Target, an N-acetyltransferase domain-containing protein: MEYMIDDRELNASIFIDFVNKVWQGNYDLDKTQIALSKTINLTAYDNDKLIGCLRILSDGYYFGTITELLVLPQYQKQGVGSKLLQLAKDNTPTMLYFGSQPTVEQFYEKNGCQKSLQSYIIKKER

Starting binder, a nanobody (VHH): QVQLQESGGGLVQAGGSLRLSCAASGNIDIVYAMGWYRQAPGKEREFVAAIRRSGRIKYADSVKGRFTISRDNAKNTVYLQMNSLKPEDTAVYYCASNGDDYWGQGTQVTVSS

The predicted pose of the binder on its target:
């Protein structure tokens, strides 16, 4: 497995193709490119195959979050997510505060993340 | 979405050389890596070599020093220069992109003793 911090080869076309394998959707190319430019993009490769991605959104001082941690289904439960989290921890400029799906909370706790306050959502269509 | 076309396979004597080519077409904007896999009769398909858009290269241990992968970005084509060929290199060679996302039809390489 090979891991990249701030992967500058990751563009919107590659990311949309990748994310559709995990969360199929209708993603805007130009808006995705802008979004990728605002995050630190960590990636995982098996040989030359992109298999995982973690994106950090941080202002560099006050606040940061993990906007997503994605691993291809056939690569899950093989330590890829844990390694991406460790790299995020080692390379984040700020604390990272983020939500978790209830079914994966134990994953984050086993990887040294602490439970935090209850979160809220303000919904908005993309 | 991505089409891959191999060429350059054939029959060669041990110690000889061949050069394989693979041209990519279609939605090439999503192609960040291209490489070669091979499958000998009765064996599992195995990784041979790959080159990423950045120029980063990886080889299988069994071919290091004998095979060289290269890329022509203008033609969206990768090459595999195979030197010092051995009978155990006999296989169908498949071009692949982004690991195992897209495959060519394969080209036969036969190395006679």
């Amino acid at each position: 497995m090979e891991y990249m911090i701030d992967d500058r080869e990751l563009n919107a076309s590659i990311f949309i193709d990748f994310v559709n394998k995990v969360w199929q959707g209708n993603y805007d190319l130009d808006k995705t490119q802008i979004a990728l430019s605002k995050t630190i993009n960590l990636t995982a490769y098996d040989n030359d195959k992109l298999i995982g991605c973690l994106r950090i959104l941080s202002d560099g001082y006050y606040f940061g979050t993990i906007t997503e941690l994605l691993v291809l289904p056939q690569y899950q439960k093989q330590g890829v997510g844990s390694k991406l989290l460790q790299l995020a921890k080692d390379n984040t400029p700020t604390m990272l505060y983020f939500g978790s799906q209830p079914t994966v909370e134990q994953f984050y706790e086993k990887n040294g993340c602490q439970k935090s306050l209850q979160s809220y959502i303000i919904k908005k269509e993309r | 979405q991505v089409q891959l076309q191999e060429s350059g396979g054939g029959l060669v004597q041990a110690g000889g050389s061949l050069r394989l080519s693979c041209a990519a077409s279609g939605n090439i904007d999503i192609v960040y890596a291209m490489g070669w896999y091979r499958q000998a009769p009765g064996k599992e398909r195995e990784f041979v070599a790959a080159i990423r858009r950045s120029g980063r290269i990886k080889y299988a241990d069994s071919v290091k020093g004998r095979f060289t992968i290269s890329r022509d970005n203008a033609k969206n084509t990768v090459y595999l220069q195979m030197n010092s060929l051995k009978p155990e290199d006999t296989a169908v060679y498949y071009c692949a992109s982004n690991g195992d996302d897209y495959w060519g039809q394969g080209t036969q390489v036969t190395v006679s003793s």

The site on the target comprises helix residues S13, I14, D17, F18 and K21, strand residues E2, Y45, K49 and L50, and loop residues E9, N11, N47, D48 and L72. Numbering is sequential along each chain, with no antibody scheme applied. All structures and binding outcomes here are computed, not measured. Each design is made from the best one so far, called the template, and compared with it.

Problem 1. The starting nanobody cannot be placed reliably on the target, so I30 in its CDR1 has no assignable partners. Would you expect I30A to destabilise the complex?

Solution. No, the complex is likely stabilised, and this design becomes the template. A30 rests against target S13 and D17. A methyl group probably fits beside this helix more easily than branched isoleucine.

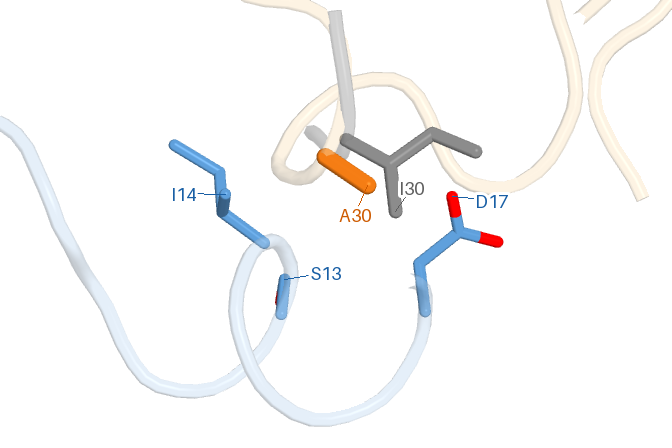
I30A beside S13, I14 and D17, with the old side chain gray, the new one orange and target residues blue. Only one of the repeated predictions is pictured each time, with dashes for its possible hydrogen bonds; only those that persist from model to model count as bonds in the text.

Problem 2. D101 in CDR3 forms salt bridges with target K21 and K49 but lies near the like-charged D17. Is the D101R variant predicted to bind more tightly than the template?

Solution. No, far less tightly, and the template stays. The model finds no dependable binding mode. Arginine could suit D17, but it probably turns attraction to the lysines into repulsion.

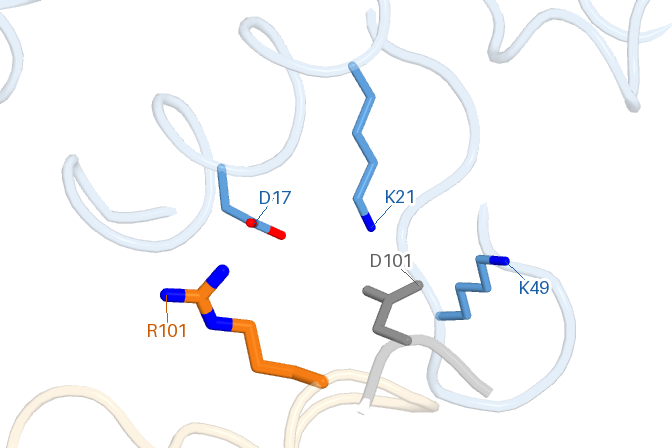
D101R with target D17, K21 and K49.

Problem 3. S54 in CDR2 just grazes target E9. Classify the predicted effect of S54N on binding as increased, decreased or unchanged.

Solution. Essentially unchanged, so S54 is kept. Asparagine lies more fully against E9, but this apparently peripheral contact adds little.

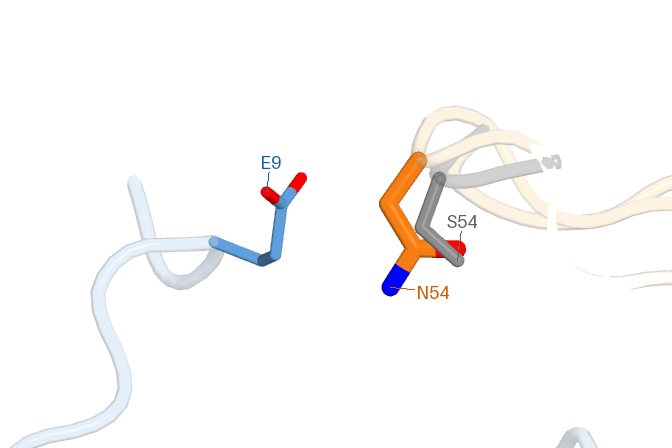
S54N with target E9.

Problem 4. Y32 in CDR1 lies against target I14, Y45 and L50 and hydrogen-bonds to the L50 backbone. S54 grazes E9, and N98 in CDR3 brushes D48 and K49. Is predicted binding lost with Y32L, S54P and N98A together?

Solution. Yes, it declines sharply, and none is kept. The binder's position becomes uncertain. Leucine lacks tyrosine's ring and hydroxyl, and proline may distort CDR2, but the effects cannot be separated.

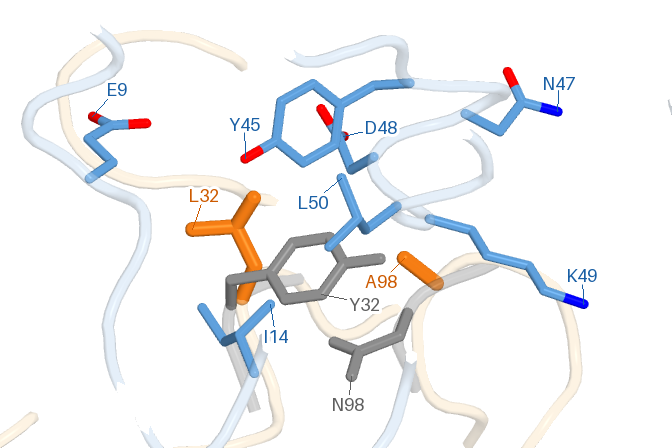
Y32L and N98A with target residues including I14, Y45, D48, K49 and L50.

Problem 5. In CDR2, R56 forms a salt bridge with target E2, and K58 only skims N47. D101 still pairs with K21 and K49 near D17. Is it true that R56E, K58R and D101Y would together leave binding unaffected?

Solution. No, predicted binding rises greatly, making this the new template. E56 has no lasting partner. R58 lies along N47, hydrogen-bonds to it and forms a salt bridge with D48. Y101 rests on K21 and K49 and hydrogen-bonds to the L50 backbone, while binder R52 gains a hydrogen bond to the N47 backbone. Arginine's broad charged tip may bridge the target loop well, and tyrosine can cover the lysines' hydrocarbon stems without repelling D17. No single substitution can take the credit.

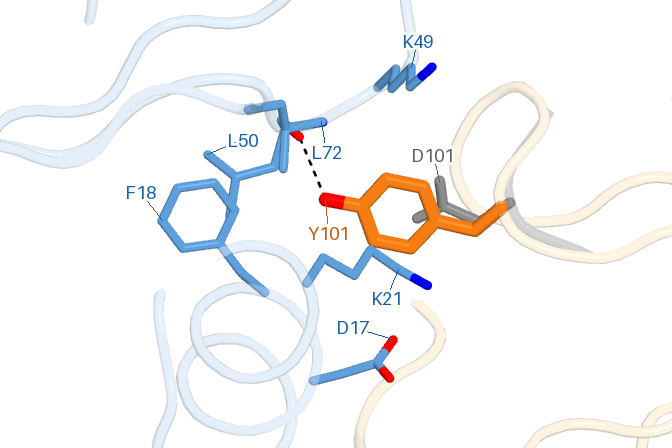
D101Y with target D17, F18, K21, K49, L50 and L72.

Problem 6. A30 contacts target S13 and D17, R58 holds N47 and D48, and Y101 engages K21, K49 and L50. State how A30I, R58K and Y101R together alter the modelled interaction.

Solution. It is greatly diminished, and the template stands. No reliable complex emerges. Added bulk by the helix, a weaker hold on the loop and positive charge beside the lysines could all contribute.

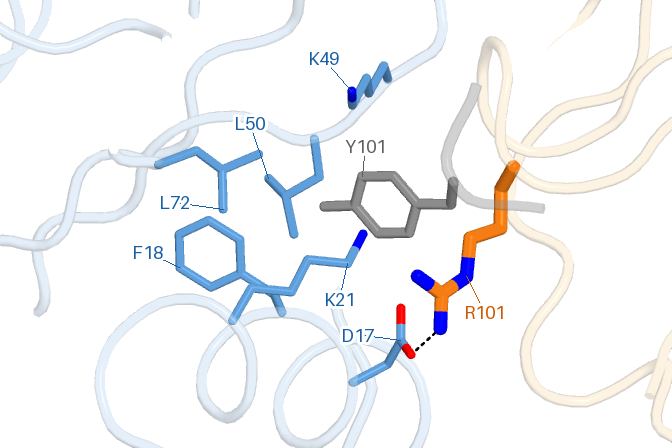
Y101R with target residues including D17, K21, K49 and L50.

Problem 7. I28 in CDR1 makes no consistent contact with the target. Would you expect I28T to destabilise the complex?

Solution. No, stability likely stays about the same, and the template is unchanged. T28 also has no regular partner, so swapping a hydrophobic side chain for a polar one probably matters little here.

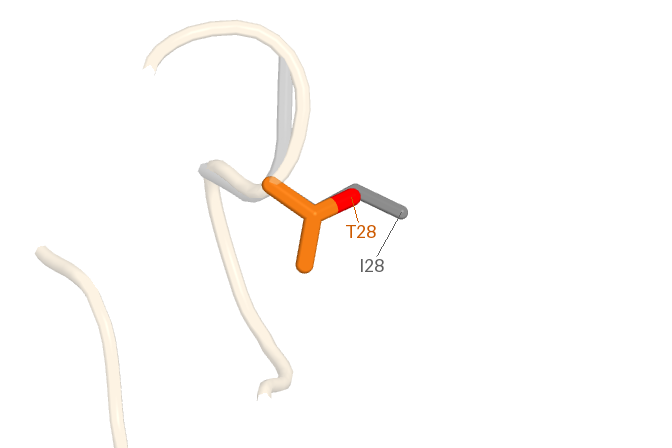
I28T, with no target residue close enough to be drawn.

Problem 8. In the current template, S54 has no persistent target partner. Is the S54N variant predicted to bind more tightly?

Solution. No, about as tightly, and serine stays. N54 only brushes target E9, again suggesting a position at the rim of the interface.

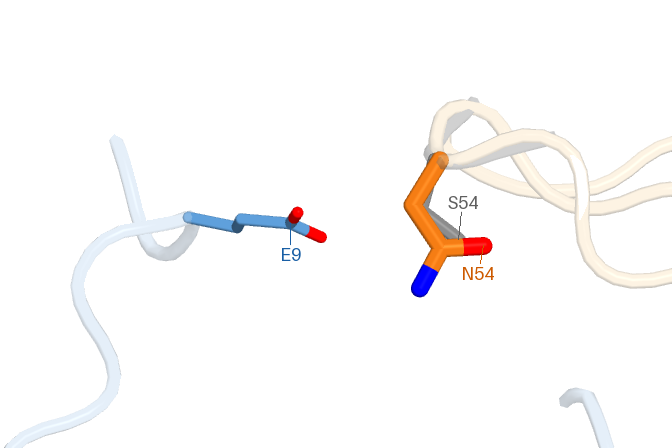
S54N near target E9.

Problem 9. R52 in CDR2 forms salt bridges with target E2 and D48 and hydrogen-bonds to the N47 backbone. Classify the predicted effect of R52N on binding as increased, decreased or unchanged.

Solution. Greatly decreased, so R52 is retained. The variant cannot be placed with confidence. Asparagine is shorter and neutral, and this acidic patch probably needs arginine's reach and charge.

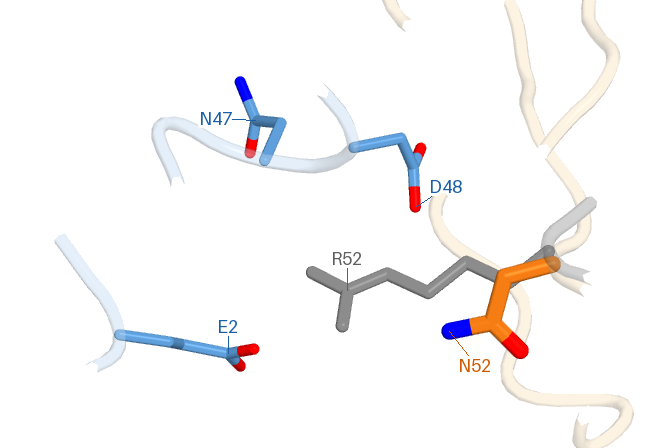
R52N with target E2, N47 and D48.

Problem 10. Neither I28 nor E56 keeps up any contact with the target. Is predicted binding lost with I28T and E56R together?

Solution. No, it improves, and both enter the template. R56 restores the salt bridge with target E2, T28 still has no partner, and binder A33 loses its contact with D48. Since I28T alone changes little in Problem 7, the gain probably comes from replacing a negative charge near E2 with a positive one.

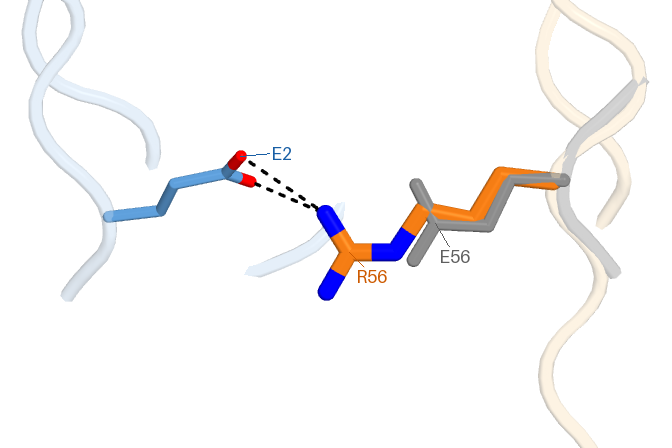
E56R with target E2.

Problem 11. A30 sits against target S13 and D17, R58 binds N47 and D48, and Y101 meets K21, K49 and L50. Is it true that A30I, R58K and Y101D would together leave binding unaffected?

Solution. No, predicted binding drops steeply, and the design is set aside. As with the starting nanobody, whose residues these are, no trustworthy arrangement is found. Aspartate can pair with lysines but offers no ring and may repel D17, although its share of the loss is unknown.

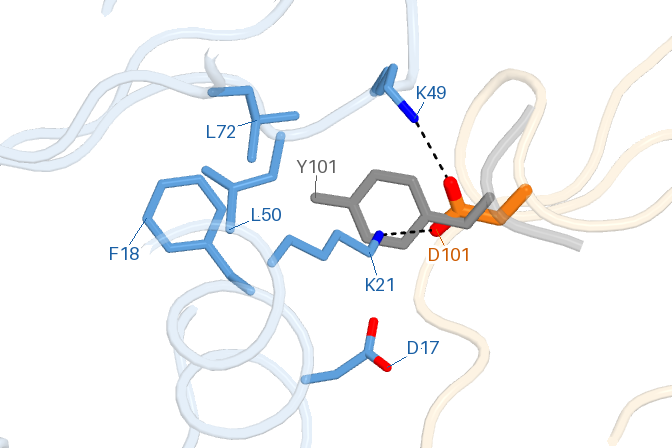
Y101D with target residues including D17, K21, K49 and L50.

Problem 12. R58 lies along target N47, hydrogen-bonds to it and forms a salt bridge with D48. State how R58T alters the modelled interaction.

Solution. It is greatly diminished, so R58 stays. T58 makes no lasting contact, and renewed contact between binder A33 and D48 does not compensate. Threonine is probably too short to reach the loop, and it has no charge to offer D48.

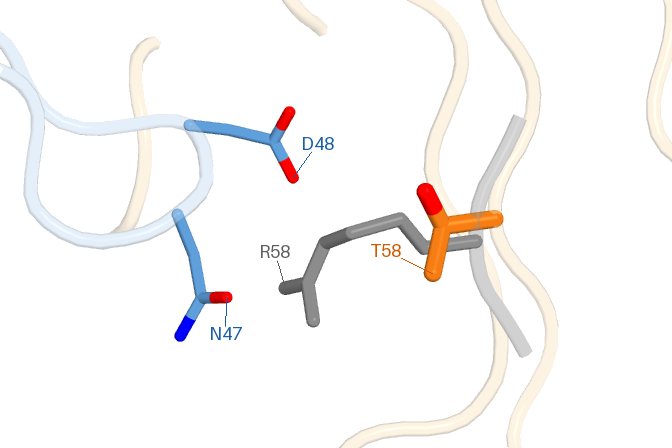
R58T with target N47 and D48.

Problem 13. Y32 nestles against target I14, Y45 and L50 and hydrogen-bonds to the L50 backbone. D100 in CDR3 lies against K49 and forms a salt bridge with it. Would you expect Y32Q and D100W together to destabilise the complex?

Solution. Yes, it is likely destabilised severely, and neither is kept. No binding mode is well supported. Glutamine may cover the hydrophobic patch poorly, while tryptophan adds bulk and removes the charge facing K49. Either or both could be responsible.

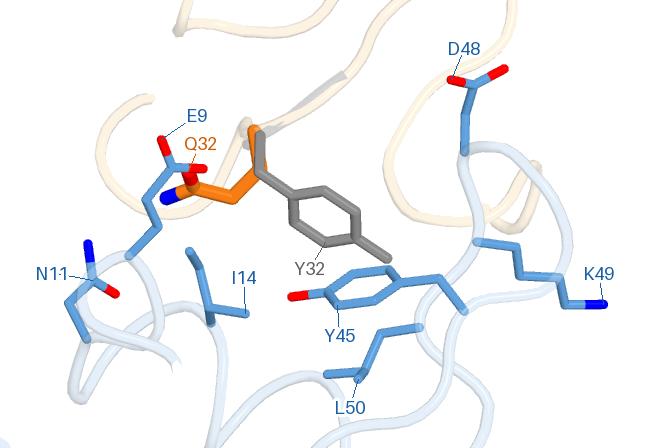
Y32Q laid onto the template's pose, with target residues including I14, Y45 and L50.

Problem 14. G99 in CDR3 makes a backbone-to-backbone hydrogen bond with target D48. Is the G99Q variant predicted to bind more tightly than the template?

Solution. No, less tightly, so glycine remains. Q99 hydrogen-bonds to the D48 backbone and leans on K49, and binder A33 meets D48, but the pairing between backbones is gone. The contacts alone do not clearly explain the decline. Glycine may allow a close approach or loop shape that a side chain hinders.

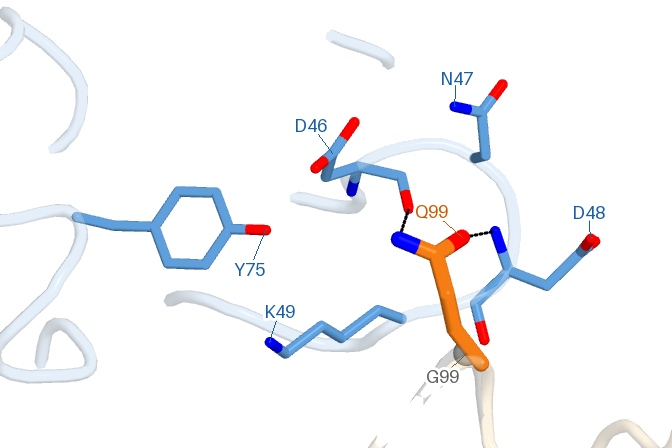
G99Q with target D46, N47, D48, K49 and Y75.

Problem 15. D29 in CDR1 lightly touches target N11, S13 and I14. R52 now pairs with E2, and D100 with K49. Classify the predicted effect of D29F, R52T and D100I together as increased, decreased or unchanged binding.

Solution. Greatly decreased, and the template stands. The model cannot settle on a placement. Losing the charges that face E2 and K49 is a plausible cause, consistent with R52N, while the effect of D29F is unresolved.

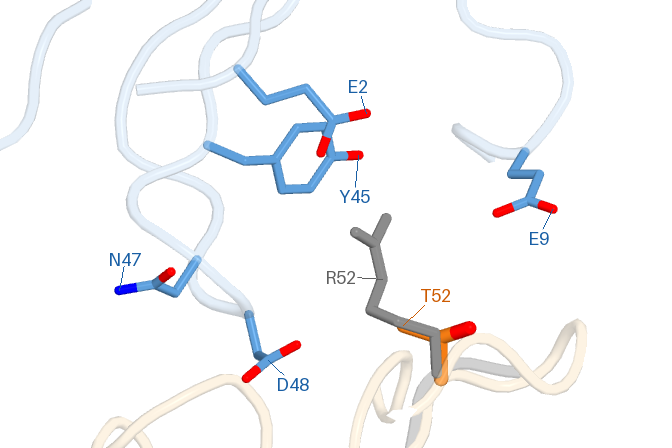
R52T laid onto the template's pose, with target E2, E9, Y45, N47 and D48.

Problem 16. In the template carrying T28 and R56, A30 touches target S13 and D17, R58 engages N47 and D48, and Y101 meets K21, K49 and L50. Is predicted binding lost with A30I, R58K and Y101R?

Solution. Yes, it falls sharply, and none is adopted. As in Problem 6, the complex is poorly defined. Having R56 available for E2 apparently cannot offset these combined changes.

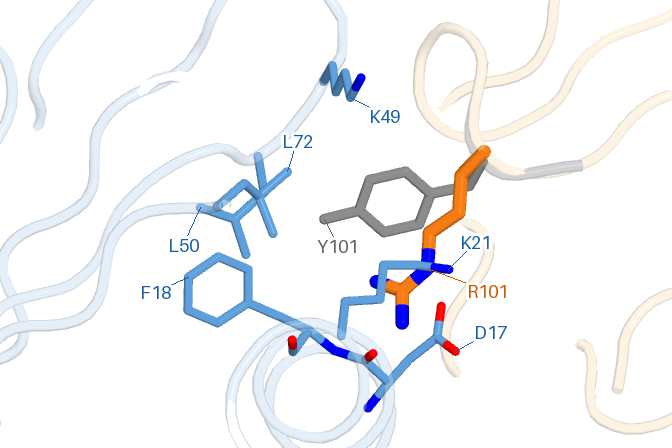
Y101R laid onto the template's pose, with target residues including D17, K21, K49 and L50.

Problem 17. Y101 rests on target K21 and K49 and hydrogen-bonds to the L50 backbone. Is it true that Y101R alone would leave binding unaffected?

Solution. No, predicted binding drops greatly, so tyrosine stays. R101 forms a salt bridge with D17 but lies against the like-charged K21 and gives up K49 and L50. Elsewhere in the binder, A30 and Y102 lose packing against D17, and D100 against K49, while Y32 gains K49 and A33 gains D48. Repulsion and the missing ring probably outweigh the new salt bridge.

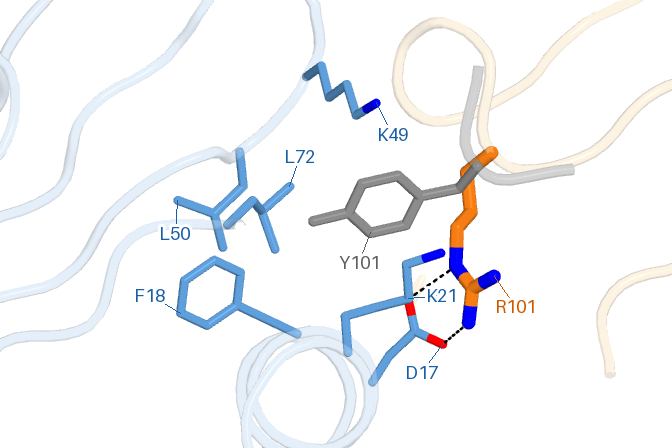
Y101R with target D17, F18, K21, K49, L50 and L72.

Problem 18. R52 forms a salt bridge with target E2, and S54 skims E9. State how R52G and S54D together alter the modelled interaction.

Solution. It is greatly diminished, and both are discarded. The binder has no convincing placement. Removing R52 may be enough, given R52N, though aspartate near E9 could add repulsion.

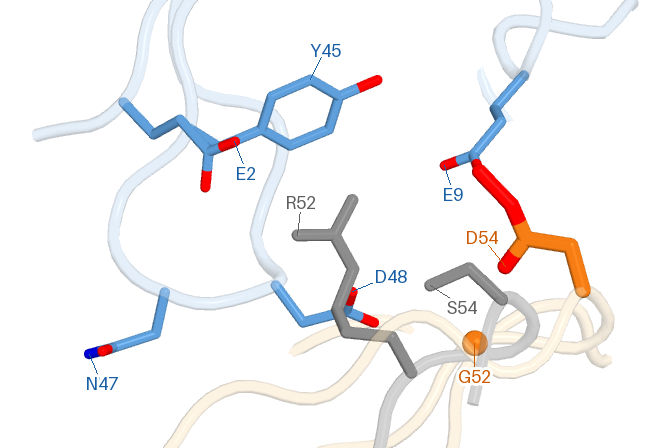
R52G and S54D with target E2, E9, Y45, N47 and D48.

Problem 19. R56 forms a salt bridge with target E2, and the G99 backbone hydrogen-bonds to that of D48. Would you expect R56Y and G99R together to destabilise the complex?

Solution. Yes, it is likely destabilised greatly, and the template stays. Y56 has no regular partner. R99 keeps the backbone pairing with D48, lies against N47 and K49, and adds a salt bridge and a backbone hydrogen bond to target D46. These added contacts do not explain the decline. Losing the link to E2 and straining CDR3 are both possible causes.

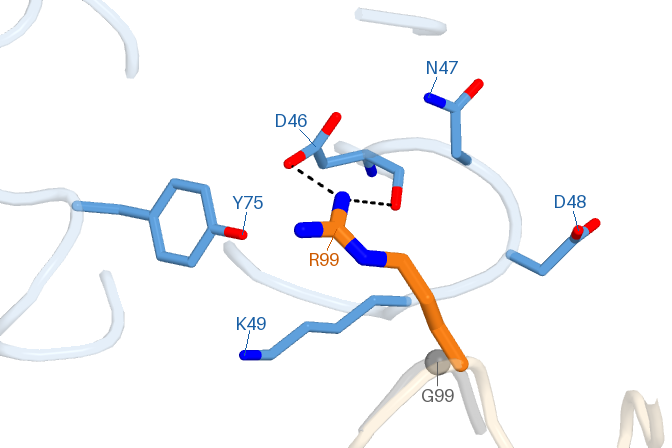
G99R with target D46, N47, D48, K49 and Y75.

The best design overall is that of Problem 10, which differs from the start by I28T, I30A, K58R and D101Y. It has a confidently modelled interface and far better predicted binding.

Its sequence is: QVQLQESGGGLVQAGGSLRLSCAASGNTDAVYAMGWYRQAPGKEREFVAAIRRSGRIRYADSVKGRFTISRDNAKNTVYLQMNSLKPEDTAVYYCASNGDYYWGQGTQVTVSS

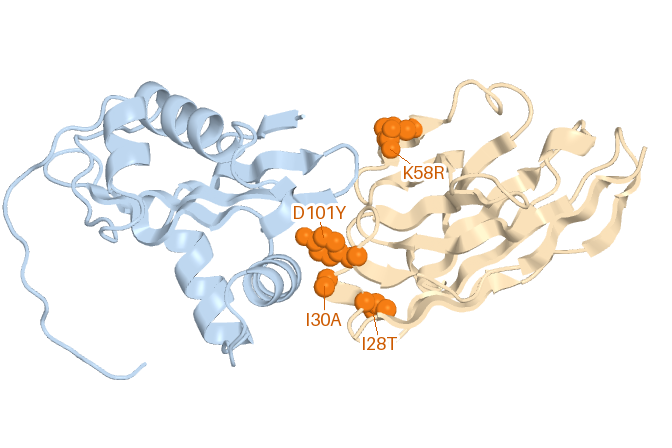
The whole final complex, with the target pale blue, the binder pale orange and side chains that differ from the start as orange spheres.

For this target, the predictions favor long, positive side chains in CDR2: R52 and R56 facing target E2, and R58 holding N47 and D48. They favor small residues where the chains appear to come close, with A30 against S13 and D17, and G99 pairing with the D48 backbone. Tyrosine at 101 covers K21 and K49 and hydrogen-bonds to the L50 backbone.

The modelled interface also rests on Y32 against target I14, Y45 and L50, on D100 paired with K49, and on Y102, which lies against D17 and hydrogen-bonds to it. The evidence for these is weaker, because Y32 and D100 are only replaced alongside other residues and Y102 is never varied. Binder positions 28 and 54 tolerate the threonine and asparagine tried there.

The predictions argue against short, neutral residues at 52 or 58, negative charge at 56, bulk at 30 or 99, and arginine at 101, where a salt bridge to target D17 comes with a positive charge beside K21.